The target is a DUF3052 domain-containing protein from Deinococcus.

Target sequence: MHLKPELRIQVFGEPQPTPEEHITGNTTADPDAVVAHAHNQQELEALLPDLRGAIKKNTLIWLLYPKGNKAFHRDTIHTFMRTQGLQGTSMISVDKIWSAMRFKMLD

Starting nanobody, numbered sequentially along its chain: EVQLVESGGGLVQAGGSLGLSCSASGLIFFIFDMGWYRQAPGKQREFVARIDSDGNTNYADTVKGRFTISRDNAKNTVYLQMNSLKPEDTAVYYCSSSLNGRPEYWGQGTLVTVSS

Here is the predicted structure of the unmutated complex.
């Protein structure tokens, strides 16, 4: 019997409904995915250093942001993240409160 | 703890329709690709349908045009609508989730029986 590698997902940002480890209880370095929550630009800027420290070339990167914020939305986030070396690749609706944008590292 | 729970299986006559659901818990659902596989008695498990996080779908040739996969991220649920059912569709249907092309989790399965 072959054991599957544990999926490692690292979560950033507040508030989160249950800020618990979501697949494994022991997240190691080099997560398979990072999932970040930001309510506004200030929160996004605050989480970026830790997020960048966690990601590698193939890490899945998702940012959740609230719907209906005219100062912090799809276009402002996409433009800002490009200046940070992160290209938006898709956008989806998660629920009535949150949208999400996926990113990849520019190289 | 991750759980995928299928429901909606049952007995249906050929030509009929059946809708399956898979409820997921313990994972960040929206980042996962979701899929359906099936296994008839004595056969290998085979791919049926997949829907990725962006909503793009893919189907096995044997079910194209008859089955439709969909997802509802707010409800952590993936669905399989099966139309024009044939006896060859009789199988245990399994929900799966995958990340980066790797199936990570499986449900316990739900039995679909199509009588001729």
């Amino acid at each position: 019997m072959h054991l599957k590698p544990e999926l490692r997902i690292q979560v950033f940002g507040e508030p989160q409904p249950t800020p618990e480890e979501h697949i494994t209880g022991n997240t190691t370095a080099d997560p398979d995915a990072v999932v970040a929550h930001a309510h506004n630009q200030q929160e996004l800027e605050a989480l970026l250093p830790d997020l960048r420290g966690a990601i590698k070339k193939n890490t899945l990167i998702w940012l959740l942001y609230p719907k209906g914020n005219k100062a912090f939305h799809r276009d402002t986030i996409h433009t800002f993240m490009r200046t940070q070396g992160l290209q938006g690749t898709s956008m989806i609706s998660v629920d009535k409160i949150w949208s999400a944008m996926r990113f990849k590292m520019l190289d | 703890e991750v759980q995928l729970v299928e429901s909606g299986g049952g007995l249906v006559q050929a030509g009929g329709s059946l809708g399956l659901s898979c409820s997921a818990s313990g994972l960040i659902f929206f980042i996962f690709d979701m899929g359906w596989y099936r296994q008839a008695p004595g056969k290998q498990r085979e791919f049926v349908a997949r829907i990725d996080s962006d909503g793009n779908t893919n189907y096995a040739d044997t079910v194209k045009g008859r089955f439709t996969i969909s997802r509802d991220n707010a409800k952590n649920t993936v669905y399989l609508q099966m139309n024009s059912l044939k006896p060859e569709d009789t199988a245990v249907y399994y929900c799966s989730s995958s990340l980066n092309g790797r199936p990570e989790y499986w449900g316990q399965g739900t039995l679909v029986t199509v009588s001729s």

Every structure and every effect on binding described here is a computed prediction, not a measurement.

Q: Rate Phe30Leu, Asn100Tyr and Tyr105His together in the nanobody: do they help, hurt, or change nothing?

A: They are predicted to hurt badly against the starting design, our first reference. There, Phe30 in CDR1 nestles among target Trp62, Leu64, Ile92, Val94 and Ala100, while Asn100 and Tyr105 in CDR3 only graze the target. The variant cannot be placed reliably. Leucine may underfill that hydrophobic patch, but the other substitutions could share the blame.

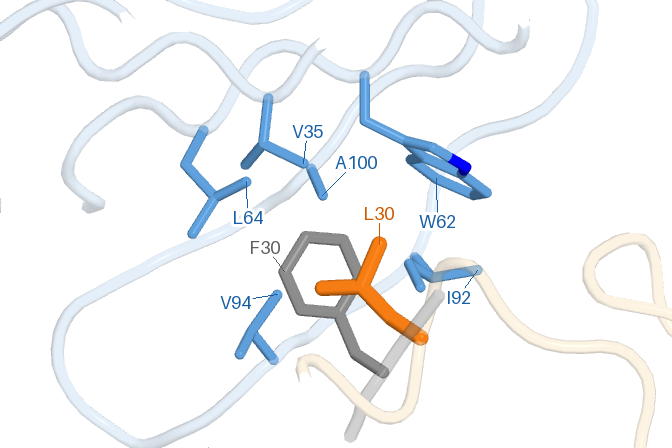
Phe30Leu, with the old side chain gray and the new one orange, among target Val35, Trp62, Leu64, Ile92, Val94 and Ala100 in blue. These views use one predicted model apiece and draw its polar contacts as dashes; the text counts only contacts that most of the models share.

Q: Do Ile28Leu, Leu99Ser and Tyr105Asp give the target a stronger partner than the reference?

A: No, a far weaker one is predicted, with no dependable binding position. Ile28 in CDR1 rests against target Val35, and Leu99 in CDR3 against target Leu7 and Leu60. Polar serine and charged aspartate plausibly make poor neighbours for those leucines, though no substitution is tested alone.

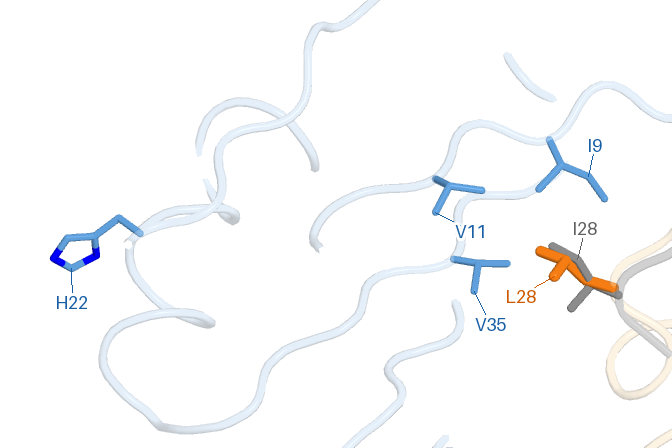
Ile28Leu near target Ile9, Val11, His22 and Val35.

Q: Is the Ser53Val variant predicted to bind more strongly?

A: Yes, it appears to, and it becomes the reference. Ser53 in CDR2 only brushes target Trp62 and Ile92, whereas valine settles against Trp62. Its methyl groups probably suit the indole ring better than a hydroxyl does. Binder Tyr105 also closes onto target Leu7.

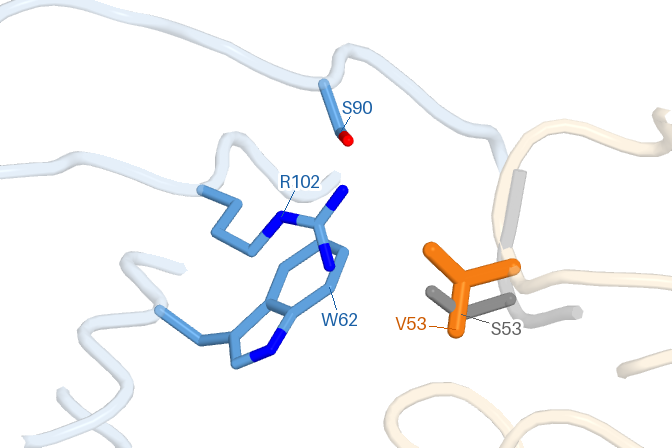
Ser53Val beside target Trp62, Ser90 and Arg102.

Q: Rate Arg102Lys in the binder's CDR3: helps, hurts, or neutral?

A: Neutral, by prediction, so arginine stays. Neither side chain holds a lasting contact with the target here, and the positive charge is preserved.

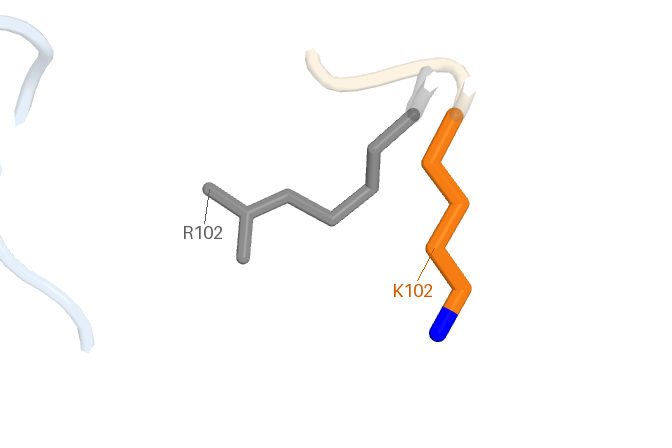
Arg102Lys in the binder, with no target residue near enough to show.

Q: Could you check whether Leu27Phe, Val53Ile and Glu104Gly make a stronger partner?

A: They make a weaker one, as modelled. Position 27 in CDR1 stays unengaged, and Ile53 still meets target Trp62. Glu104 in CDR3 has a backbone hydrogen bond with target Lys4 and leans on Leu7, while glycine merely skims target Pro5 and Leu7. Framework Asn73 also lets go of target Ser93 and Val94. These losses may outweigh a new contact from binder Phe32 to target Ile9 and a salt bridge from binder Arg102 to target Asp32.

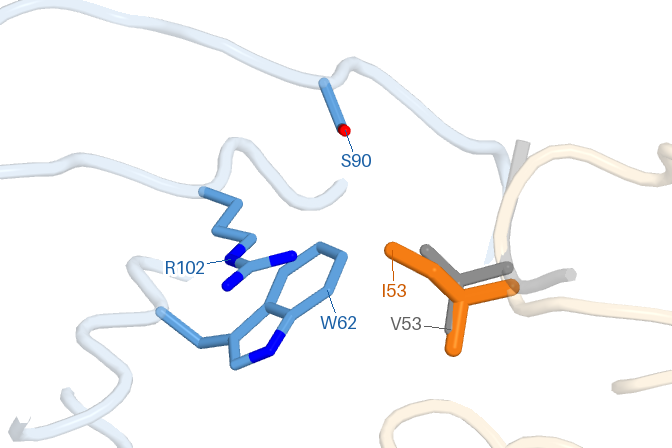
Val53Ile beside target Trp62, Ser90 and Arg102.

Q: Is the Phe32Ile variant predicted to bind more strongly?

A: No, it appears to bind far more weakly. Phe32 in CDR1 lies against target Leu7, which isoleucine scarcely reaches. Binder Ile28, Asn100 and Tyr105 also lose their contacts with target Val35, Leu60 and Leu7, respectively, suggesting that the ring supports the surrounding loops.

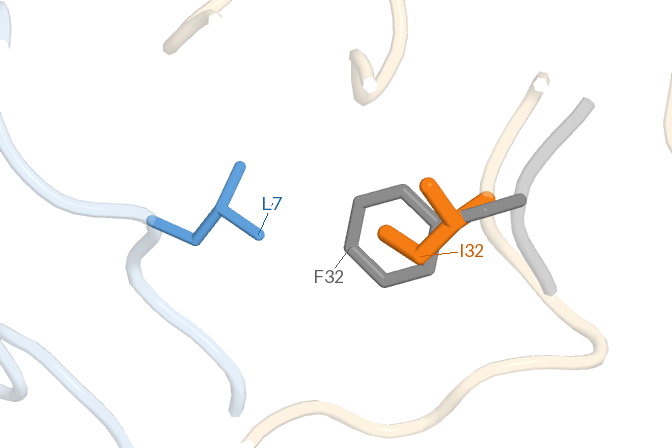
Phe32Ile next to target Leu7.

Q: How would you rate Ile31Leu, Asp54Asn and Glu104Arg: helpful, harmful, or neutral?

A: Very harmful, in the prediction, and no trustworthy arrangement emerges. Ile31 in CDR1 sits against target Val35 and Trp62. Asp54 in CDR2 hydrogen-bonds to target Ser90 and forms a salt bridge with target Arg102, which neutral asparagine cannot do. The altered branching at 31 or the reversed charge at 104, near target Lys4, could matter too.

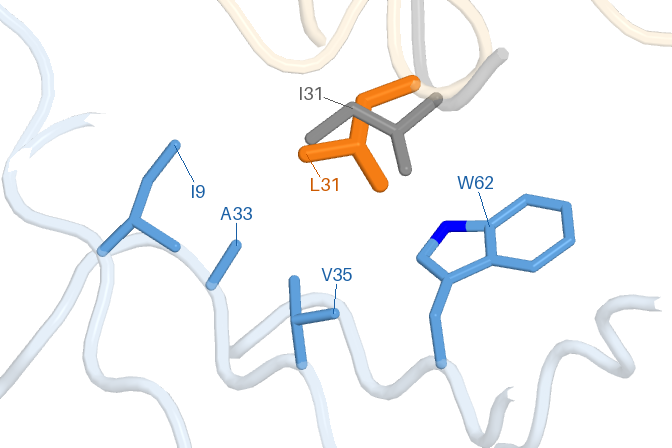
Ile31Leu among target Ile9, Ala33, Val35 and Trp62.

Q: Does Val53Glu give the target a stronger partner than the reference?

A: No, a much weaker one is expected. Glutamate keeps contact with target Trp62 and even gains a salt bridge with target Arg102, while binder Asn73 loses its hydrogen bond to the backbone of target Ser93. The ion pair may not repay the cost of partly burying a charge next to binder Asp54.

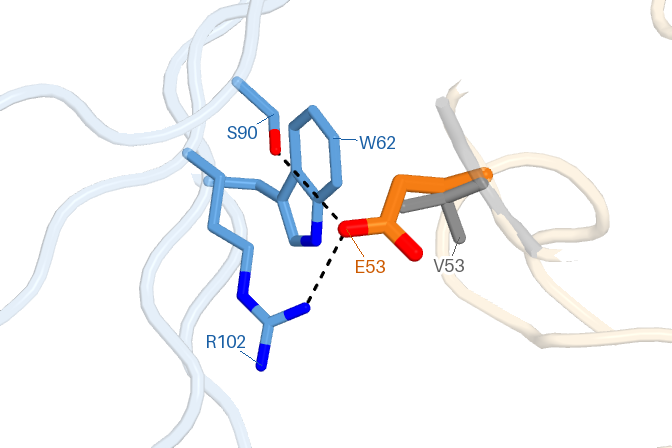
Val53Glu beside target Trp62, Ser90 and Arg102.

Q: Is the Ile28Ser variant predicted to bind more strongly?

A: No, far more weakly. In the reference, Ile28 touches target Ile9, Thr18 and Val35. Serine meets target Ile23 instead, and framework Asn76 picks up target Glu21. A small polar side chain seems unable to hold the original, largely hydrophobic site.

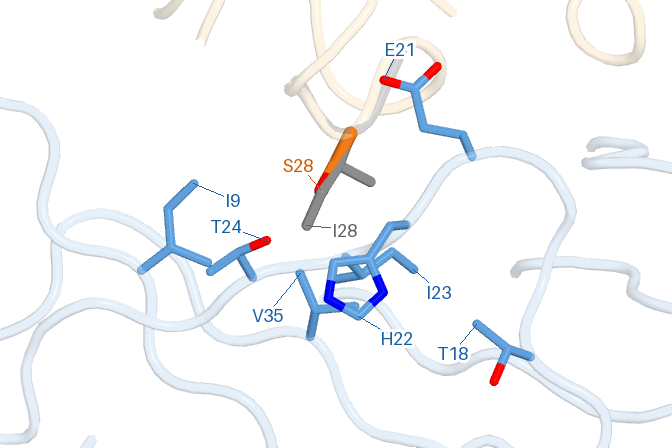
Ile28Ser near target Ile9, Thr18, Glu21, Ile23 and Val35.

Q: Rate Ile28Lys, Phe30Met and Val53Leu as a set: helps, hurts, or neutral?

A: It hurts severely, as computed, leaving the docking uncertain. Lysine brings charge toward target Ile9 and Val35, methionine removes the ring beside target Trp62 and Leu64, and leucine reshapes the CDR2 contact with Trp62. Any of these could contribute.

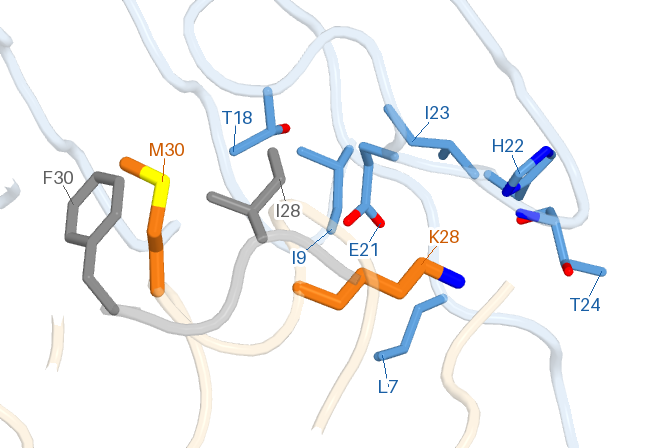
Phe30Met and Ile28Lys, laid onto the reference pose, with target Leu7, Ile9, Thr18 and Ile23 among the residues shown.

Q: Would Ile31Asp make a stronger partner for the target?

A: No, a far weaker one is predicted, without a reliable bound position. Isoleucine covers target Val35 and Trp62, and a carboxylate there would presumably shed water with no opposite charge to compensate.

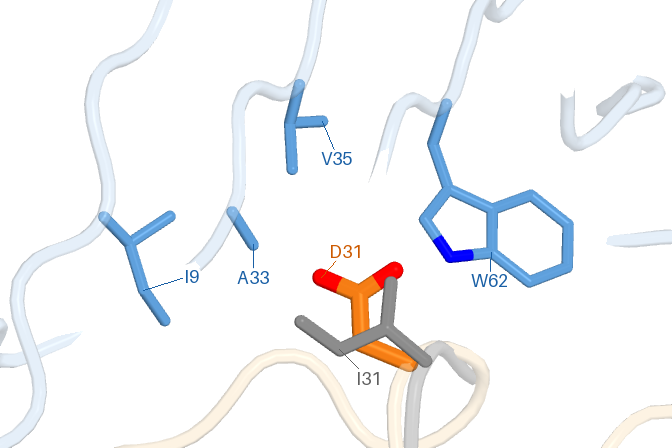
Ile31Asp, laid onto the reference pose, among target Ile9, Ala33, Val35 and Trp62.

Q: Is the variant with Asp54Ser, Leu99Lys and Tyr105Leu predicted to bind more strongly?

A: No, much more weakly, and its placement is unresolved. It removes the charge that pairs with target Arg102, puts a charge by target Leu7 and Leu60, and takes an aromatic ring away from Leu7. Their separate costs are unknown.

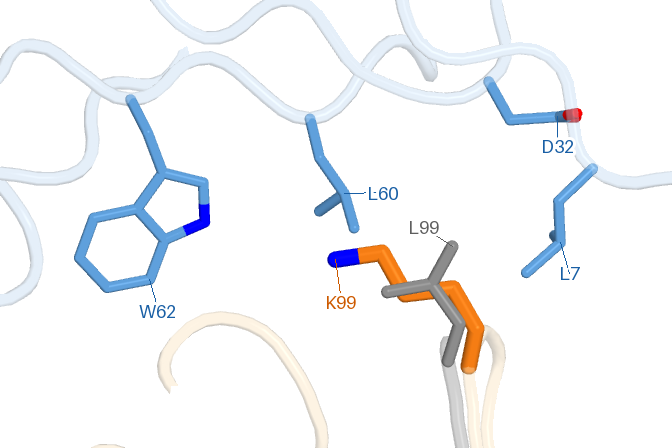
Leu99Lys, laid onto the reference pose, near target Leu7, Asp32, Leu60 and Trp62.

Q: Rate Phe30Trp: helps, hurts, or neutral?

A: It is predicted to hurt greatly, and no convincing complex results. The hollow around target Trp62, Leu64 and Ile92 probably fits phenylalanine too closely to accept a larger ring. The earlier variant containing Phe30Leu is also consistent with shape mattering as well as hydrophobicity.

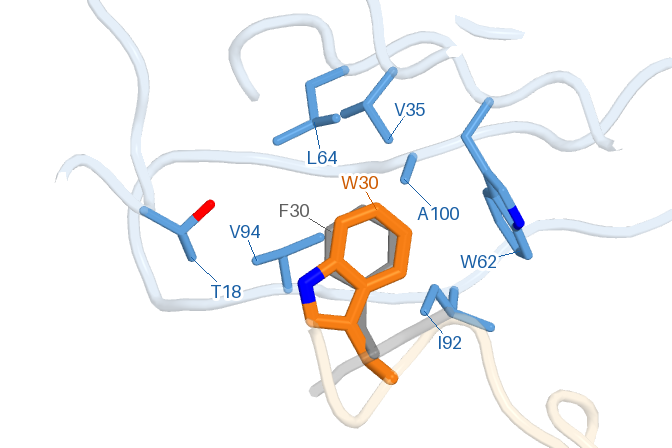
Phe30Trp among target Trp62, Leu64, Ile92, Val94 and Ala100.

Q: Do Leu27Tyr, Ile31Tyr and Phe32Tyr give the target a stronger partner?

A: No, the computed partner is far weaker and cannot be positioned with confidence. Tyrosine at 31 may crowd target Val35 and Trp62. Position 27 has no lasting contact to lose, and position 32 keeps its ring, but neither substitution can be cleared on this evidence.

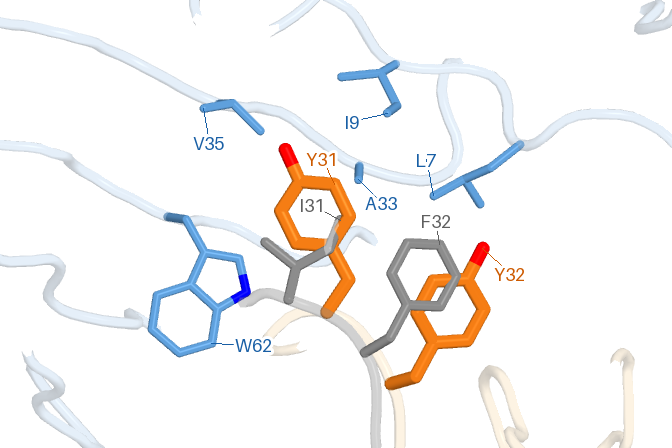
Ile31Tyr and Phe32Tyr near target Leu7, Ile9, Ala33, Val35 and Trp62.

Q: Is the Leu99Gly variant predicted to bind more strongly?

A: No, it appears to bind more weakly. Leucine spans target Leu7 and Leu60, while glycine only grazes Leu7. Binder Asn100 and Tyr105 lose their hold on those same leucines, so missing bulk and a looser CDR3 may both contribute.

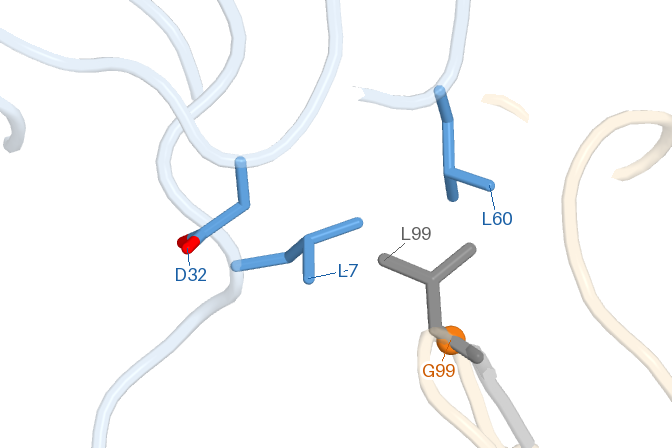
Leu99Gly beside target Leu7, Asp32 and Leu60.

Q: Rate Ile31Thr: helps, hurts, or neutral?

A: It hurts a great deal, by prediction. Threonine keeps target Trp62 but loses Val35, and binder Asn100 parts from target Leu60. Threonine branches as isoleucine does, so the position seems to need isoleucine's reach and nonpolar surface as well.

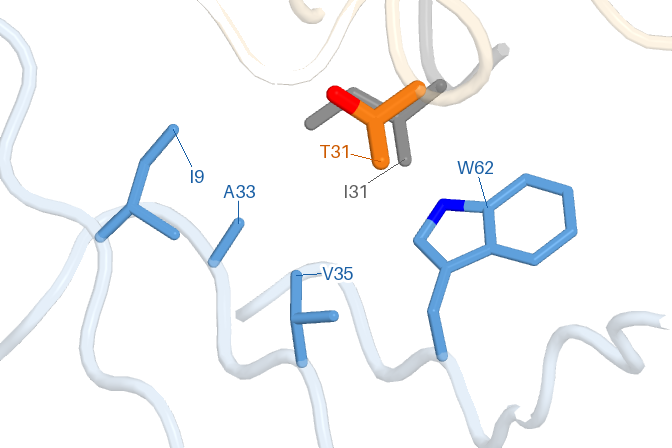
Ile31Thr among target Ile9, Ala33, Val35 and Trp62.

Q: Could you check whether Pro103Gly makes a stronger partner than the reference?

A: Yes, a stronger one is predicted, and it becomes the reference, keeping Val53. Pro103 in CDR3 has no stable target contact, and glycine only brushes target Leu7. The gains lie nearby: binder Phe32 reaches target Ile9, while target Asp32 gains a contact with binder Leu99 and a salt bridge with binder Arg102. Freeing the backbone from proline's ring may let the loop settle closer.

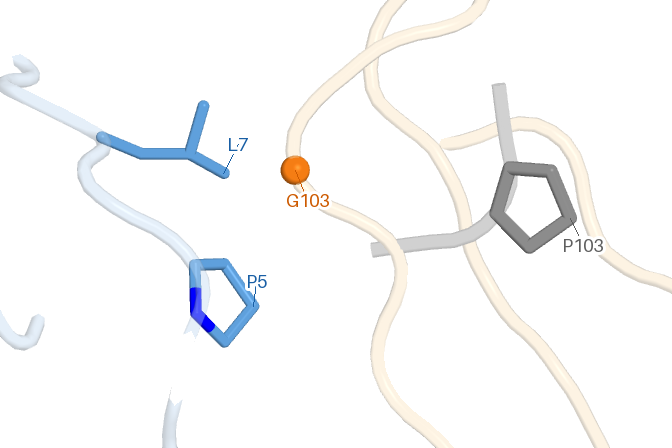
Pro103Gly near target Pro5 and Leu7, with the previous binder laid onto the new pose.

Q: Is the variant with Phe32Tyr, Ser98Asp and Glu104Ser predicted to bind more strongly?

A: Yes, it appears to, and all three substitutions enter the reference. Tyr32 keeps target Leu7 but not Ile9, and CDR3 positions 98 and 104 have no persistent contact before or after. Binder Arg102 gains target Leu60 while losing its salt bridge with target Asp32, and binder Leu99 loses Asp32 too. These contacts do not clearly explain the gain, and no single substitution can take the credit.

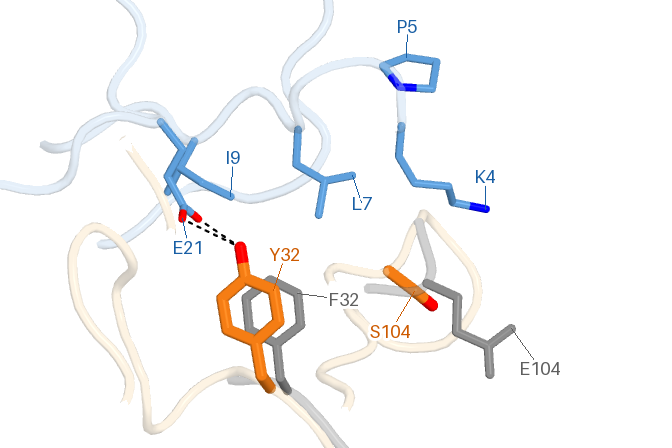
Phe32Tyr and Glu104Ser near target Lys4, Pro5, Leu7, Ile9 and Glu21.

Q: Rate Arg102Gly in the binder: helps, hurts, or neutral?

A: It is predicted to hurt badly, so the reference stands. Arginine now lies along target Asp32, Asn58 and Leu60 and hydrogen-bonds to the Asn58 backbone. Glycine keeps none of this, and binder Tyr105 loses its hydrogen bond to the backbone of target Leu7. A position that is idle in the earlier lysine variant seems to matter in this remodelled loop.

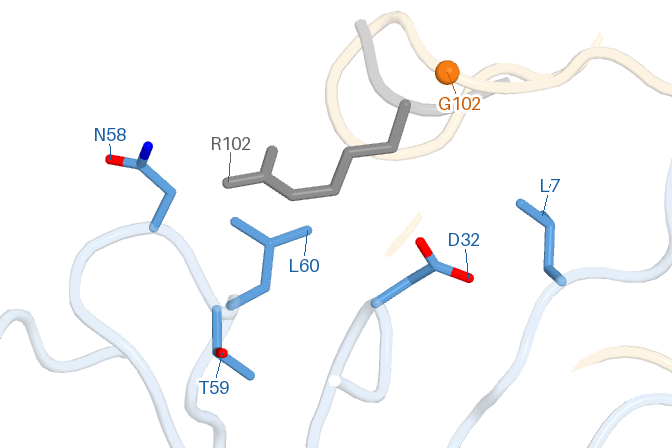
Arg102Gly beside target Leu7, Asp32, Asn58, Thr59 and Leu60.

The best design overall carries Phe32Tyr, Ser53Val, Ser98Asp, Pro103Gly and Glu104Ser. It is predicted to bind far better than the start, with a confidently modelled interface.

Final sequence: EVQLVESGGGLVQAGGSLGLSCSASGLIFFIYDMGWYRQAPGKQREFVARIDVDGNTNYADTVKGRFTISRDNAKNTVYLQMNSLKPEDTAVYYCSSDLNGRGSYWGQGTLVTVSS

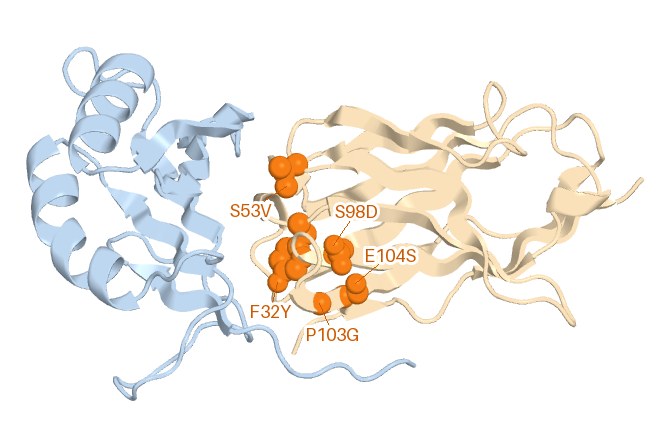
The final complex, with the target pale blue, the binder pale orange and the side chains that differ from the start as orange spheres.

The predictions favor a binder that covers the target's hydrophobic strands with closely fitted side chains. In CDR1, that means Ile28 and Ile31 against target Val35, Phe30 in the hollow by target Trp62, Leu64 and Ile92, and an aromatic ring at 32 against target Leu7. In CDR2, they favor a small nonpolar valine at 53 on target Trp62. Binder Asp54 hydrogen-bonds to target Ser90, and framework Asn73 and Ala74 to the backbone of target Ser93 and Val94, though no variant isolates their worth.

In CDR3, the predictions favor Leu99 across target Leu7 and Leu60, a flexible glycine at 103 and, in the final loop, Arg102 reaching target Asn58. They disfavor polar side chains at 28 and 31, a negative charge at 53 even when it forms a salt bridge, a larger ring at 30, loss of the ring at 32, and cutting 99 or 102 back to glycine.